# Reshaping a minibinder against a ChrR-like cupin domain

The starting design is a 74-residue minibinder that rests a helix, a strand and nearby loops against a bacterial ChrR-like cupin domain-containing protein, mostly on the target's loops.

Target sequence: MAREPQGGTVMTEISINSADLPWERAENYPDGTMRKTLRKDSSGNPLTMLLKLPPGFAMDEHSHVVTEHHYLLEGEYEVKGEIFRAGQYHLISQHTDHGPFRSANGALLLVIWES

Starting binder: QPNVYILERDVEVAEPVNAAAIKAARDRYHEMIREYGAEQGLSPYSYNIVLKSRLIFSGGKWKMRYRGTIRRRN

Structure prediction before any mutation:
């Protein structure tokens, strides 16, 4: 017996203007780091967020068990001595090292983890 | 829920010991991290890994000795 589609339609689209969200402290990131969470996993962890790096931001080299995307929206950041400016995209494959990561004057990133 | 977890493992490196064999060991170690994290109740989207490793020869086999520091982000 086939299941009927749900009446009332389940919304599958997320539509958010980030200007309507408050900045929150990004726990366990370097002091001064702020974020706006746009999408979460089932446990409430960010899957898509804006990440605002303060001037003097530094994070040591690290890896992940999931693939991560960065898109630089504003400012600059430095990875392994190379400086990137707005428009820069990085795909950080799972299991690979990323960093060391620095931002002397601050930056705004879109960060996405692949689920 | 702790903010930091440590996982230490030796992972066999297939011969010939080359970049592909080392990458395979690193991939397997990260799979062990993901499994361990799940056992600790950690979402795979919730942590960073700082990894130290060295290649060793022990028990007649090449192995990569890993120490991973798992740091929660959330």
């Amino acid at each position: 017996m086939a299941r009927e589609p749900q009446g009332g339609t389940v919304m599958t689209e997320i539509s958010i203007n980030s200007a309507d969200l408050p900045w929150e402290r990004a726990e366990n990131y370097p002091d001064g780091t702020m974020r706006k969470t746009l999408r979460k996993d089932s446990s409430g962890n960010p899957l898509t967020m804006l990440l605002k790096l303060p001037p003097g931001f530094a994070m040591d080299e690290h890896s992940h068990v999931v693939t991560e995307h960065h898109y630089l929206l504003e400012g600059e950041y430095e990875v392994k001595g190379e400086i990137f400016r707005a428009g820069q995209y990085h795909l950080i494959s799972q299991h690979t090292d990323h960093g060391p990561f620095r931002s002397a004057n601050g930056a705004l990133l879109l960060v996405i983890w692949e689920s | 829920q702790p903010n930091v977890y440590i996982l230490e493992r030796d992972v066999e490196v297939a011969e010939p010991v080359n970049a592909a064999a080392i990458k395979a060991a690193r991939d397997r170690y990260h799979e062990m991290i993901r499994e361990y994290g799940a056992e600790q109740g950690l979402s795979p989207y919730s942590y960073n890994i700082v990894l130290k490793s060295r290649l060793i020869f022990s028990g007649g086999k090449w192995k990569m000795r890993y120490r991973g520091t798992i740091r929660r982000r959330n």

Every structure and binding outcome here is a computed prediction, not a laboratory measurement.

The binder's first helix presents R26, D27, H30, I33 and R34 to a patch formed by target S63, V65, H95 and D97. Its second strand, including Y47, N48 and I49, runs beside target H62 through V65. Binder Y45 reaches from a loop toward target L47 and V66, while the binder's tail lies by target N28 and Y29.

Each mutant is built on and compared with the reference, the best design so far. Only a mutant that improves on the reference takes its place.

## Y45L

Is the Y45L mutant expected to bind less or more avidly than the reference?

Prediction: Less avidly.

The binder's loop tyrosine lies against target D41, L47, V66 and S115. Leucine keeps those neighbors and adds target N45 and W113, while binder S46 loses touch with N45. The broad aromatic ring may fill this site better, even with fewer partners.

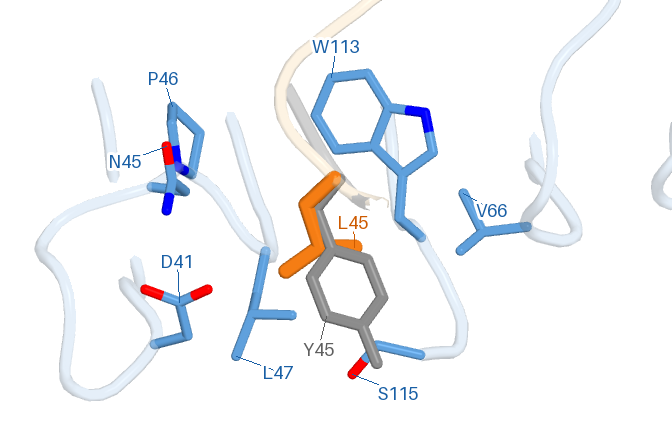
Y45L, with the old side chain gray, the new one orange, and target residues including D41, L47, V66 and W113 blue. In every panel, a dashed line is a polar contact in that particular model; the text follows the consensus of the predictions, so the two can differ.

## D27Y

Would you expect D27Y to help the binder engage the target?

Prediction: No, engagement seems about the same.

On the helix, aspartate hydrogen-bonds to target H95, whereas tyrosine leans against it. Packing apparently makes up for the lost bond.

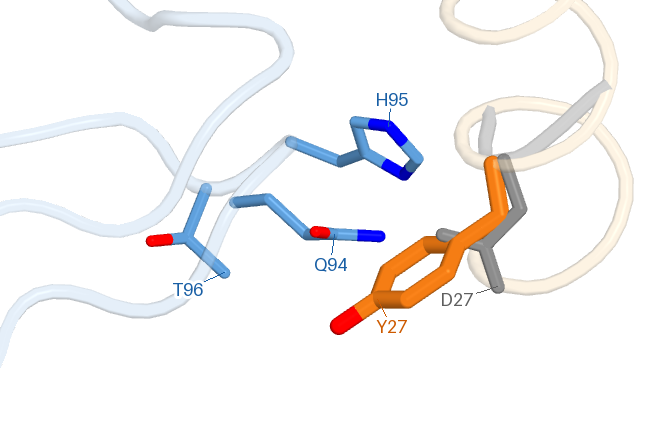
D27Y beside target Q94, H95 and T96.

## R34L

True or false: R34L would cost the binder some predicted binding.

Prediction: True, a great deal is lost.

This helix arginine lies against target V65 and hydrogen-bonds to its backbone. With leucine, the binder cannot be placed reliably. A leucine side chain cannot donate that bond, which suggests that hydrophobic contact alone is insufficient here.

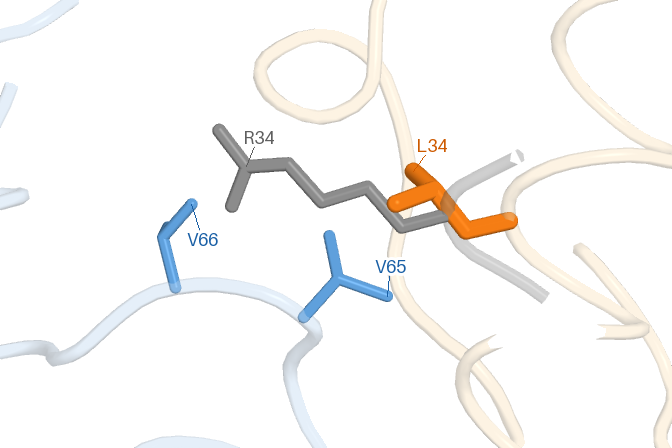
R34L beside target V65 and V66.

## R26E and Y47L

What consequence do R26E and Y47L together have for modelled binding?

Prediction: Binding becomes far weaker.

In the reference, binder R26 bonds to the backbone of target H95 and forms a salt bridge with target D97, while binder Y47 rests on target V65. The mutant has no dependable placement. Glutamate could repel D97, and leucine offers less surface than tyrosine, but their effects cannot be separated.

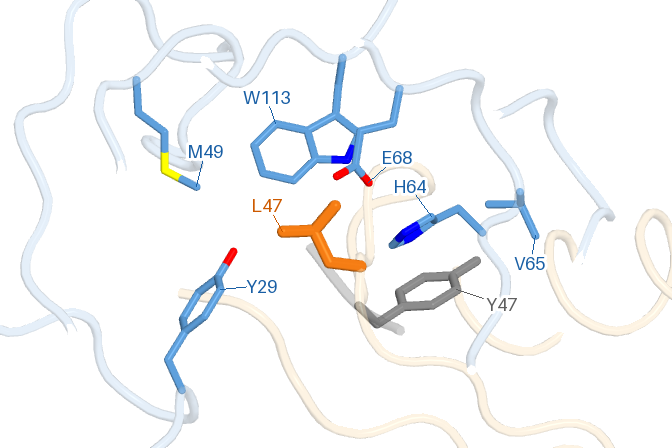
Y47L, overlaid on the earlier design's pose, near target Y29, H64, V65 and W113.

## Y47A and R73Q

Is the mutant carrying Y47A and R73Q predicted to bind more strongly?

Prediction: No, it appears to bind far more weakly.

Alanine removes the ring that the strand sets against target V65. Glutamine replaces a tail arginine that touches target Y29 and W113 and hydrogen-bonds to target H64. No trustworthy arrangement of the complex emerges. Both mutants lacking Y47 fare badly, which hints that it matters, but neither isolates it.

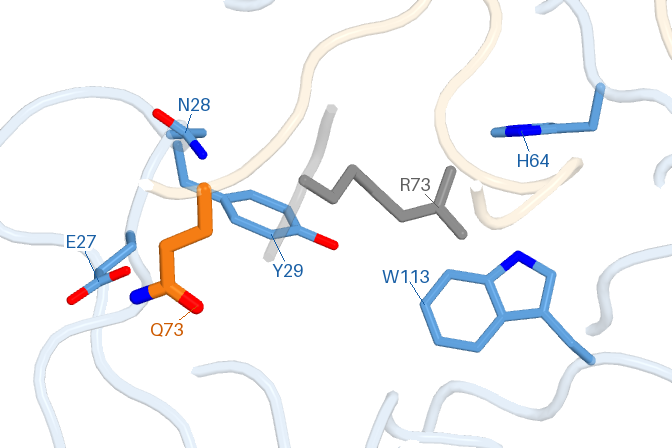
R73Q, overlaid on the earlier design's pose, near target Y29, H64 and W113.

## R26M and D27I

With R26M and D27I, should we expect less or more avid binding than the reference shows?

Prediction: Much less avid.

Methionine only grazes target H95 and D97, where arginine makes polar bonds, and isoleucine trades aspartate's hydrogen bond to H95 for packing. Binder P44 gains contact with target V66, but binder I33 leaves target V65, and binder I49 loses its packing against target S63 and H64. Losing arginine's bonds may unsettle the interface, although isoleucine could contribute too.

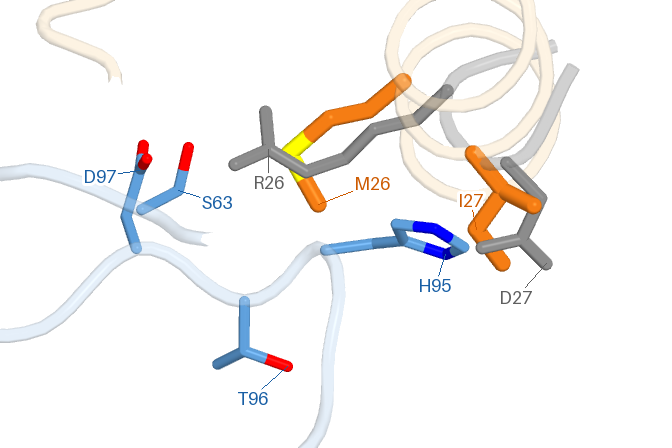
R26M and D27I beside target S63, H95, T96 and D97.

## I49P

Would you expect I49P to help this binder engage the target?

Prediction: No, it should hinder engagement severely.

Binder I49 nestles against target S63 and H64, and its backbone hydrogen-bonds to that of S63. The proline mutant finds no convincing position on the target. Proline lacks a backbone amide hydrogen and suits strands poorly, so it probably disrupts this pairing.

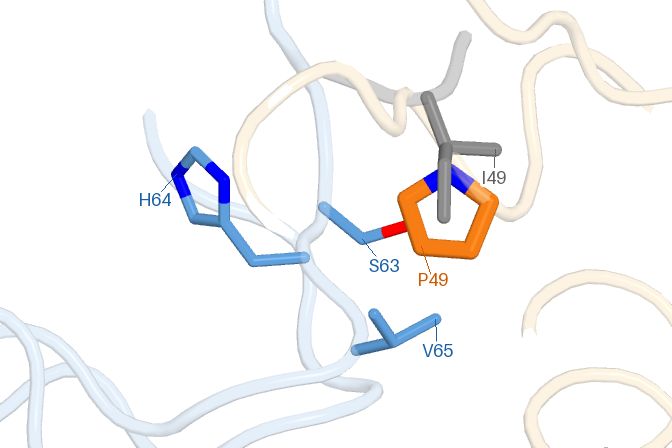
I49P, overlaid on the earlier design's pose, beside target S63, H64 and V65.

## H30F

True or false: H30F would cost the binder some modelled binding.

Prediction: False; binding is roughly retained.

The helix histidine hydrogen-bonds to target S63 and touches target V65 and H95. Phenylalanine sits against S63 and H95, while binder I49 gains a backbone hydrogen bond to S63. These changes may offset one another.

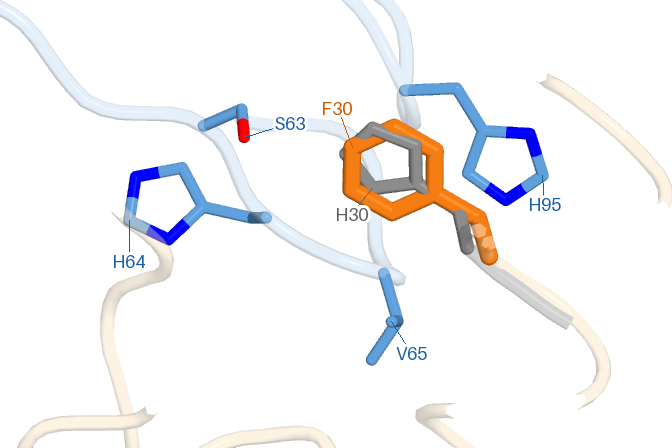
H30F beside target S63, H64, V65 and H95.

## R73L

What does R73L do to predicted binding?

Prediction: Binding becomes stronger, and this mutant becomes the reference.

Leucine keeps the tail's contact with target Y29 but gives up arginine's contacts with target W113 and H64. Elsewhere, binder N48 gains a hydrogen bond to target H62, and binder S43 takes over from S46 against target N45. A compact hydrophobic side chain may suit the ring of Y29 better than a long, charged one.

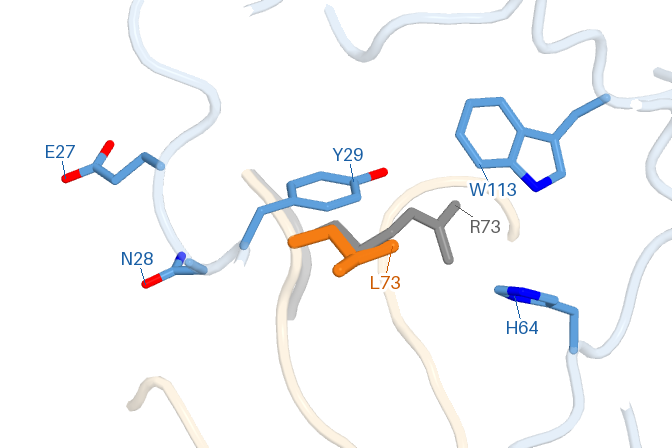
R73L near target N28, Y29, H64 and W113.

## N74D

Is the N74D mutant predicted to bind more strongly?

Prediction: No, it appears comparable, so the reference keeps N74.

The terminal asparagine hydrogen-bonds to target R35 and N45. Aspartate instead makes a backbone hydrogen bond with target N28, which also gains contact with binder L73 and loses its bond to binder R72. The tail seems able to exchange polar partners at little cost.

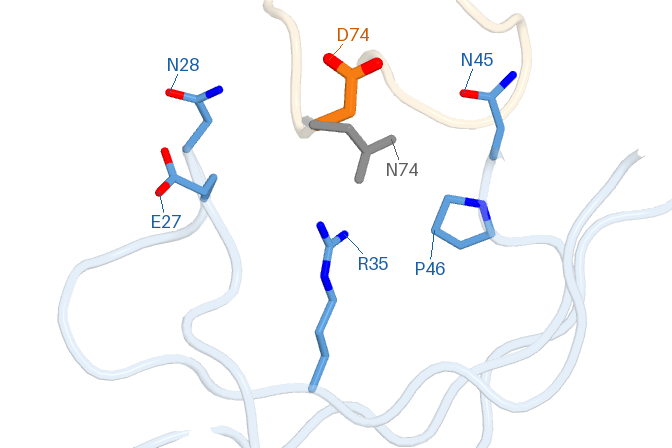
N74D near target N28, R35 and N45.

## R26Y

Does the R26Y mutant, as modelled, bind less or more avidly than the reference?

Prediction: Far less avidly.

Tyrosine hydrogen-bonds to target D97 but loses the salt bridge and the bond to the backbone of target H95. Binder K23 picks up that backbone, yet binder H30 and I33 lose contact with target V65, as binder S43 does with target N45. This lone replacement points to R26 itself, probably for its charge and reach.

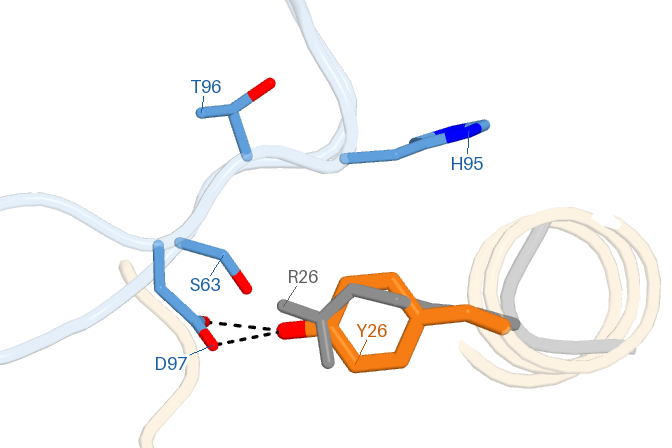
R26Y beside target S63, H95, T96 and D97.

## L73F

Would you expect L73F to help the binder engage its target?

Prediction: No, it should hinder engagement.

Like leucine, phenylalanine meets target Y29. It also reaches target N28, and binder S43 gains a hydrogen bond to target N45. These added contacts do not explain the decline, though the rigid ring may fit less comfortably.

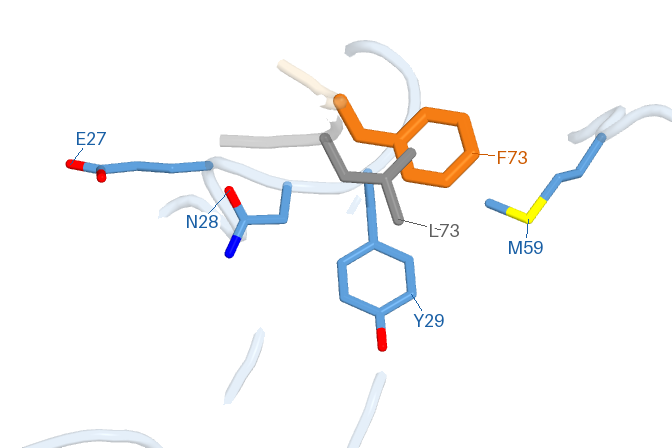
L73F, with the old binder overlaid on the new pose, near target E27, N28, Y29 and M59.

## L73V

True or false: L73V would reduce predicted binding.

Prediction: True, some binding is lost.

Valine still touches target Y29, but binder N48 loses its hydrogen bond to target H62. Since both a larger and a smaller hydrophobic residue trail leucine, this tail position seems to select for size and shape.

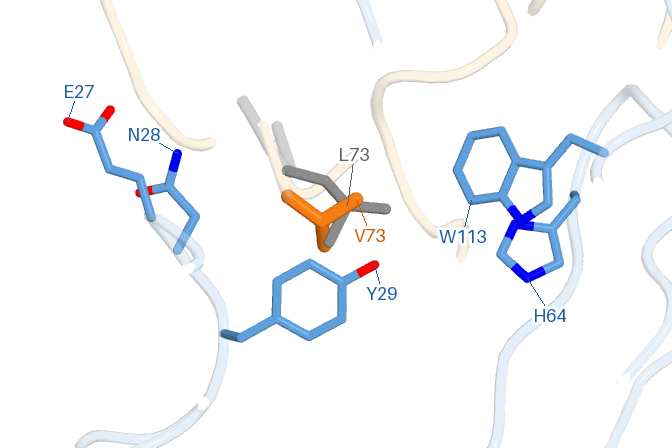
L73V near target N28, Y29, H64 and W113.

## I49Y

What consequence does I49Y have for computed binding?

Prediction: Binding becomes weaker.

Tyrosine preserves the strand's backbone pairing and packing, extends to target V65 and H95, and hydrogen-bonds to H95. Binder V50 also meets target H62. However, binder R26 and D27 lose their bonds to H95, and R26 loses its salt bridge to target D97. The larger ring appears to compete with the binder's own helix for this patch.

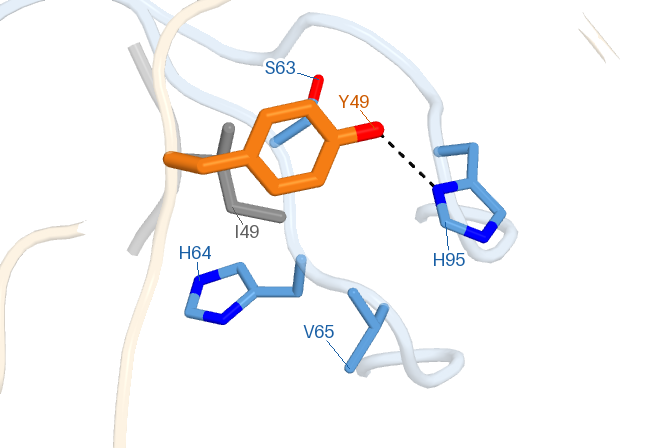
I49Y beside target S63, H64, V65 and H95.

## N48D

Is the N48D mutant predicted to bind the target more strongly?

Prediction: Yes, it appears to, and N48D joins R73L in the reference.

The strand asparagine touches and hydrogen-bonds to target H62 and H64. Aspartate stays against both without those bonds. Binder Y45 gains contact with target E114, while packing lapses between binder S43 and target N45 and between binder I49 and target S63. A negative charge might suit the histidines if they are partly protonated, but the contacts alone do not explain the gain.

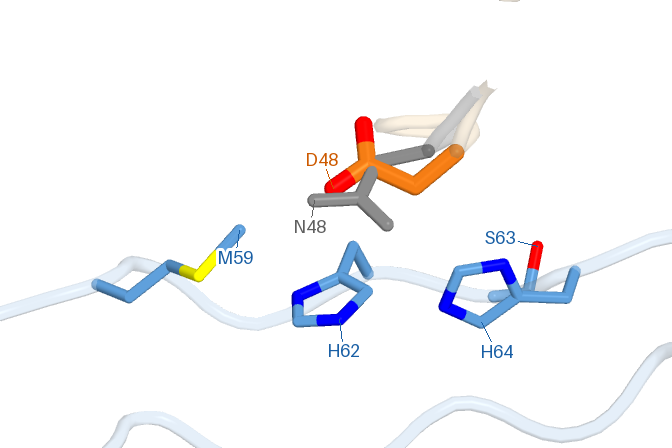
N48D beside target M59, H62, S63 and H64.

## N3K and R54E

Is the mutant with N3K and R54E expected to bind less or more avidly than the reference?

Prediction: More avidly, and both replacements are kept.

Binder position 3, in a loop, only brushes target N28 as either asparagine or lysine. Position 54, on the binder's second strand, has no lasting target contact before or after. Direct contacts therefore offer no explanation. Charge distribution or the binder's own fold may matter, and neither replacement can be credited alone.

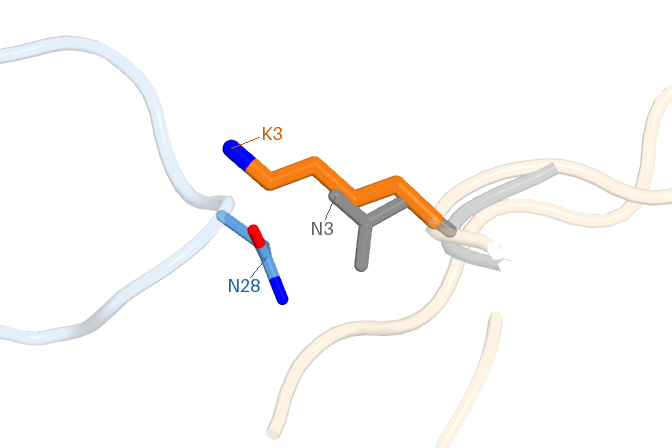
N3K near target N28.

## The design with N3K, N48D, R54E and R73L

The best design overall carries these four replacements and is predicted to bind far better than the start.

Final binder: QPKVYILERDVEVAEPVNAAAIKAARDRYHEMIREYGAEQGLSPYSYDIVLKSELIFSGGKWKMRYRGTIRRLN

Its interface is modelled with confidence. It retains the original helix contacts and strand pairing, and it also shows a salt bridge between binder R71 and target D60.

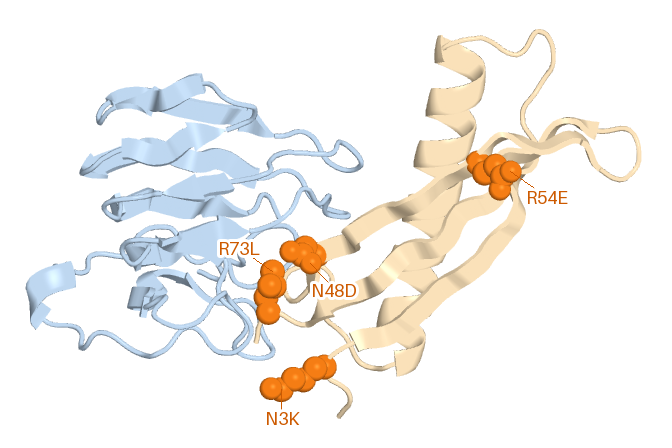
The whole final complex, with the target pale blue, the binder pale orange and the side chains that differ from the start as orange spheres.

## What this target wants from a binder

On the binder's helix, the predictions favor arginine at 26, facing target H95 and D97, and at 34, facing target V65. Binder positions 27 and 30 are more forgiving, accepting tyrosine and phenylalanine respectively.

Along the binder's strand, they favor aspartate at 48 beside target H62 and H64, and isoleucine at 49 with its backbone paired to target S63. They also favor keeping binder Y45 and, less certainly, Y47. In the tail, leucine at 73 best suits target Y29, while binder position 74 accepts asparagine or aspartate. Binder K3 and E54 are favored as a pair, for unclear reasons.

The predictions discourage giving up either of those helix arginines, shrinking binder Y45 to leucine, placing proline or tyrosine at 49, and exchanging L73 for phenylalanine or valine. Extra contacts alone do not promise stronger predicted binding, especially when they come at the expense of the helix's bonds to target H95 and D97.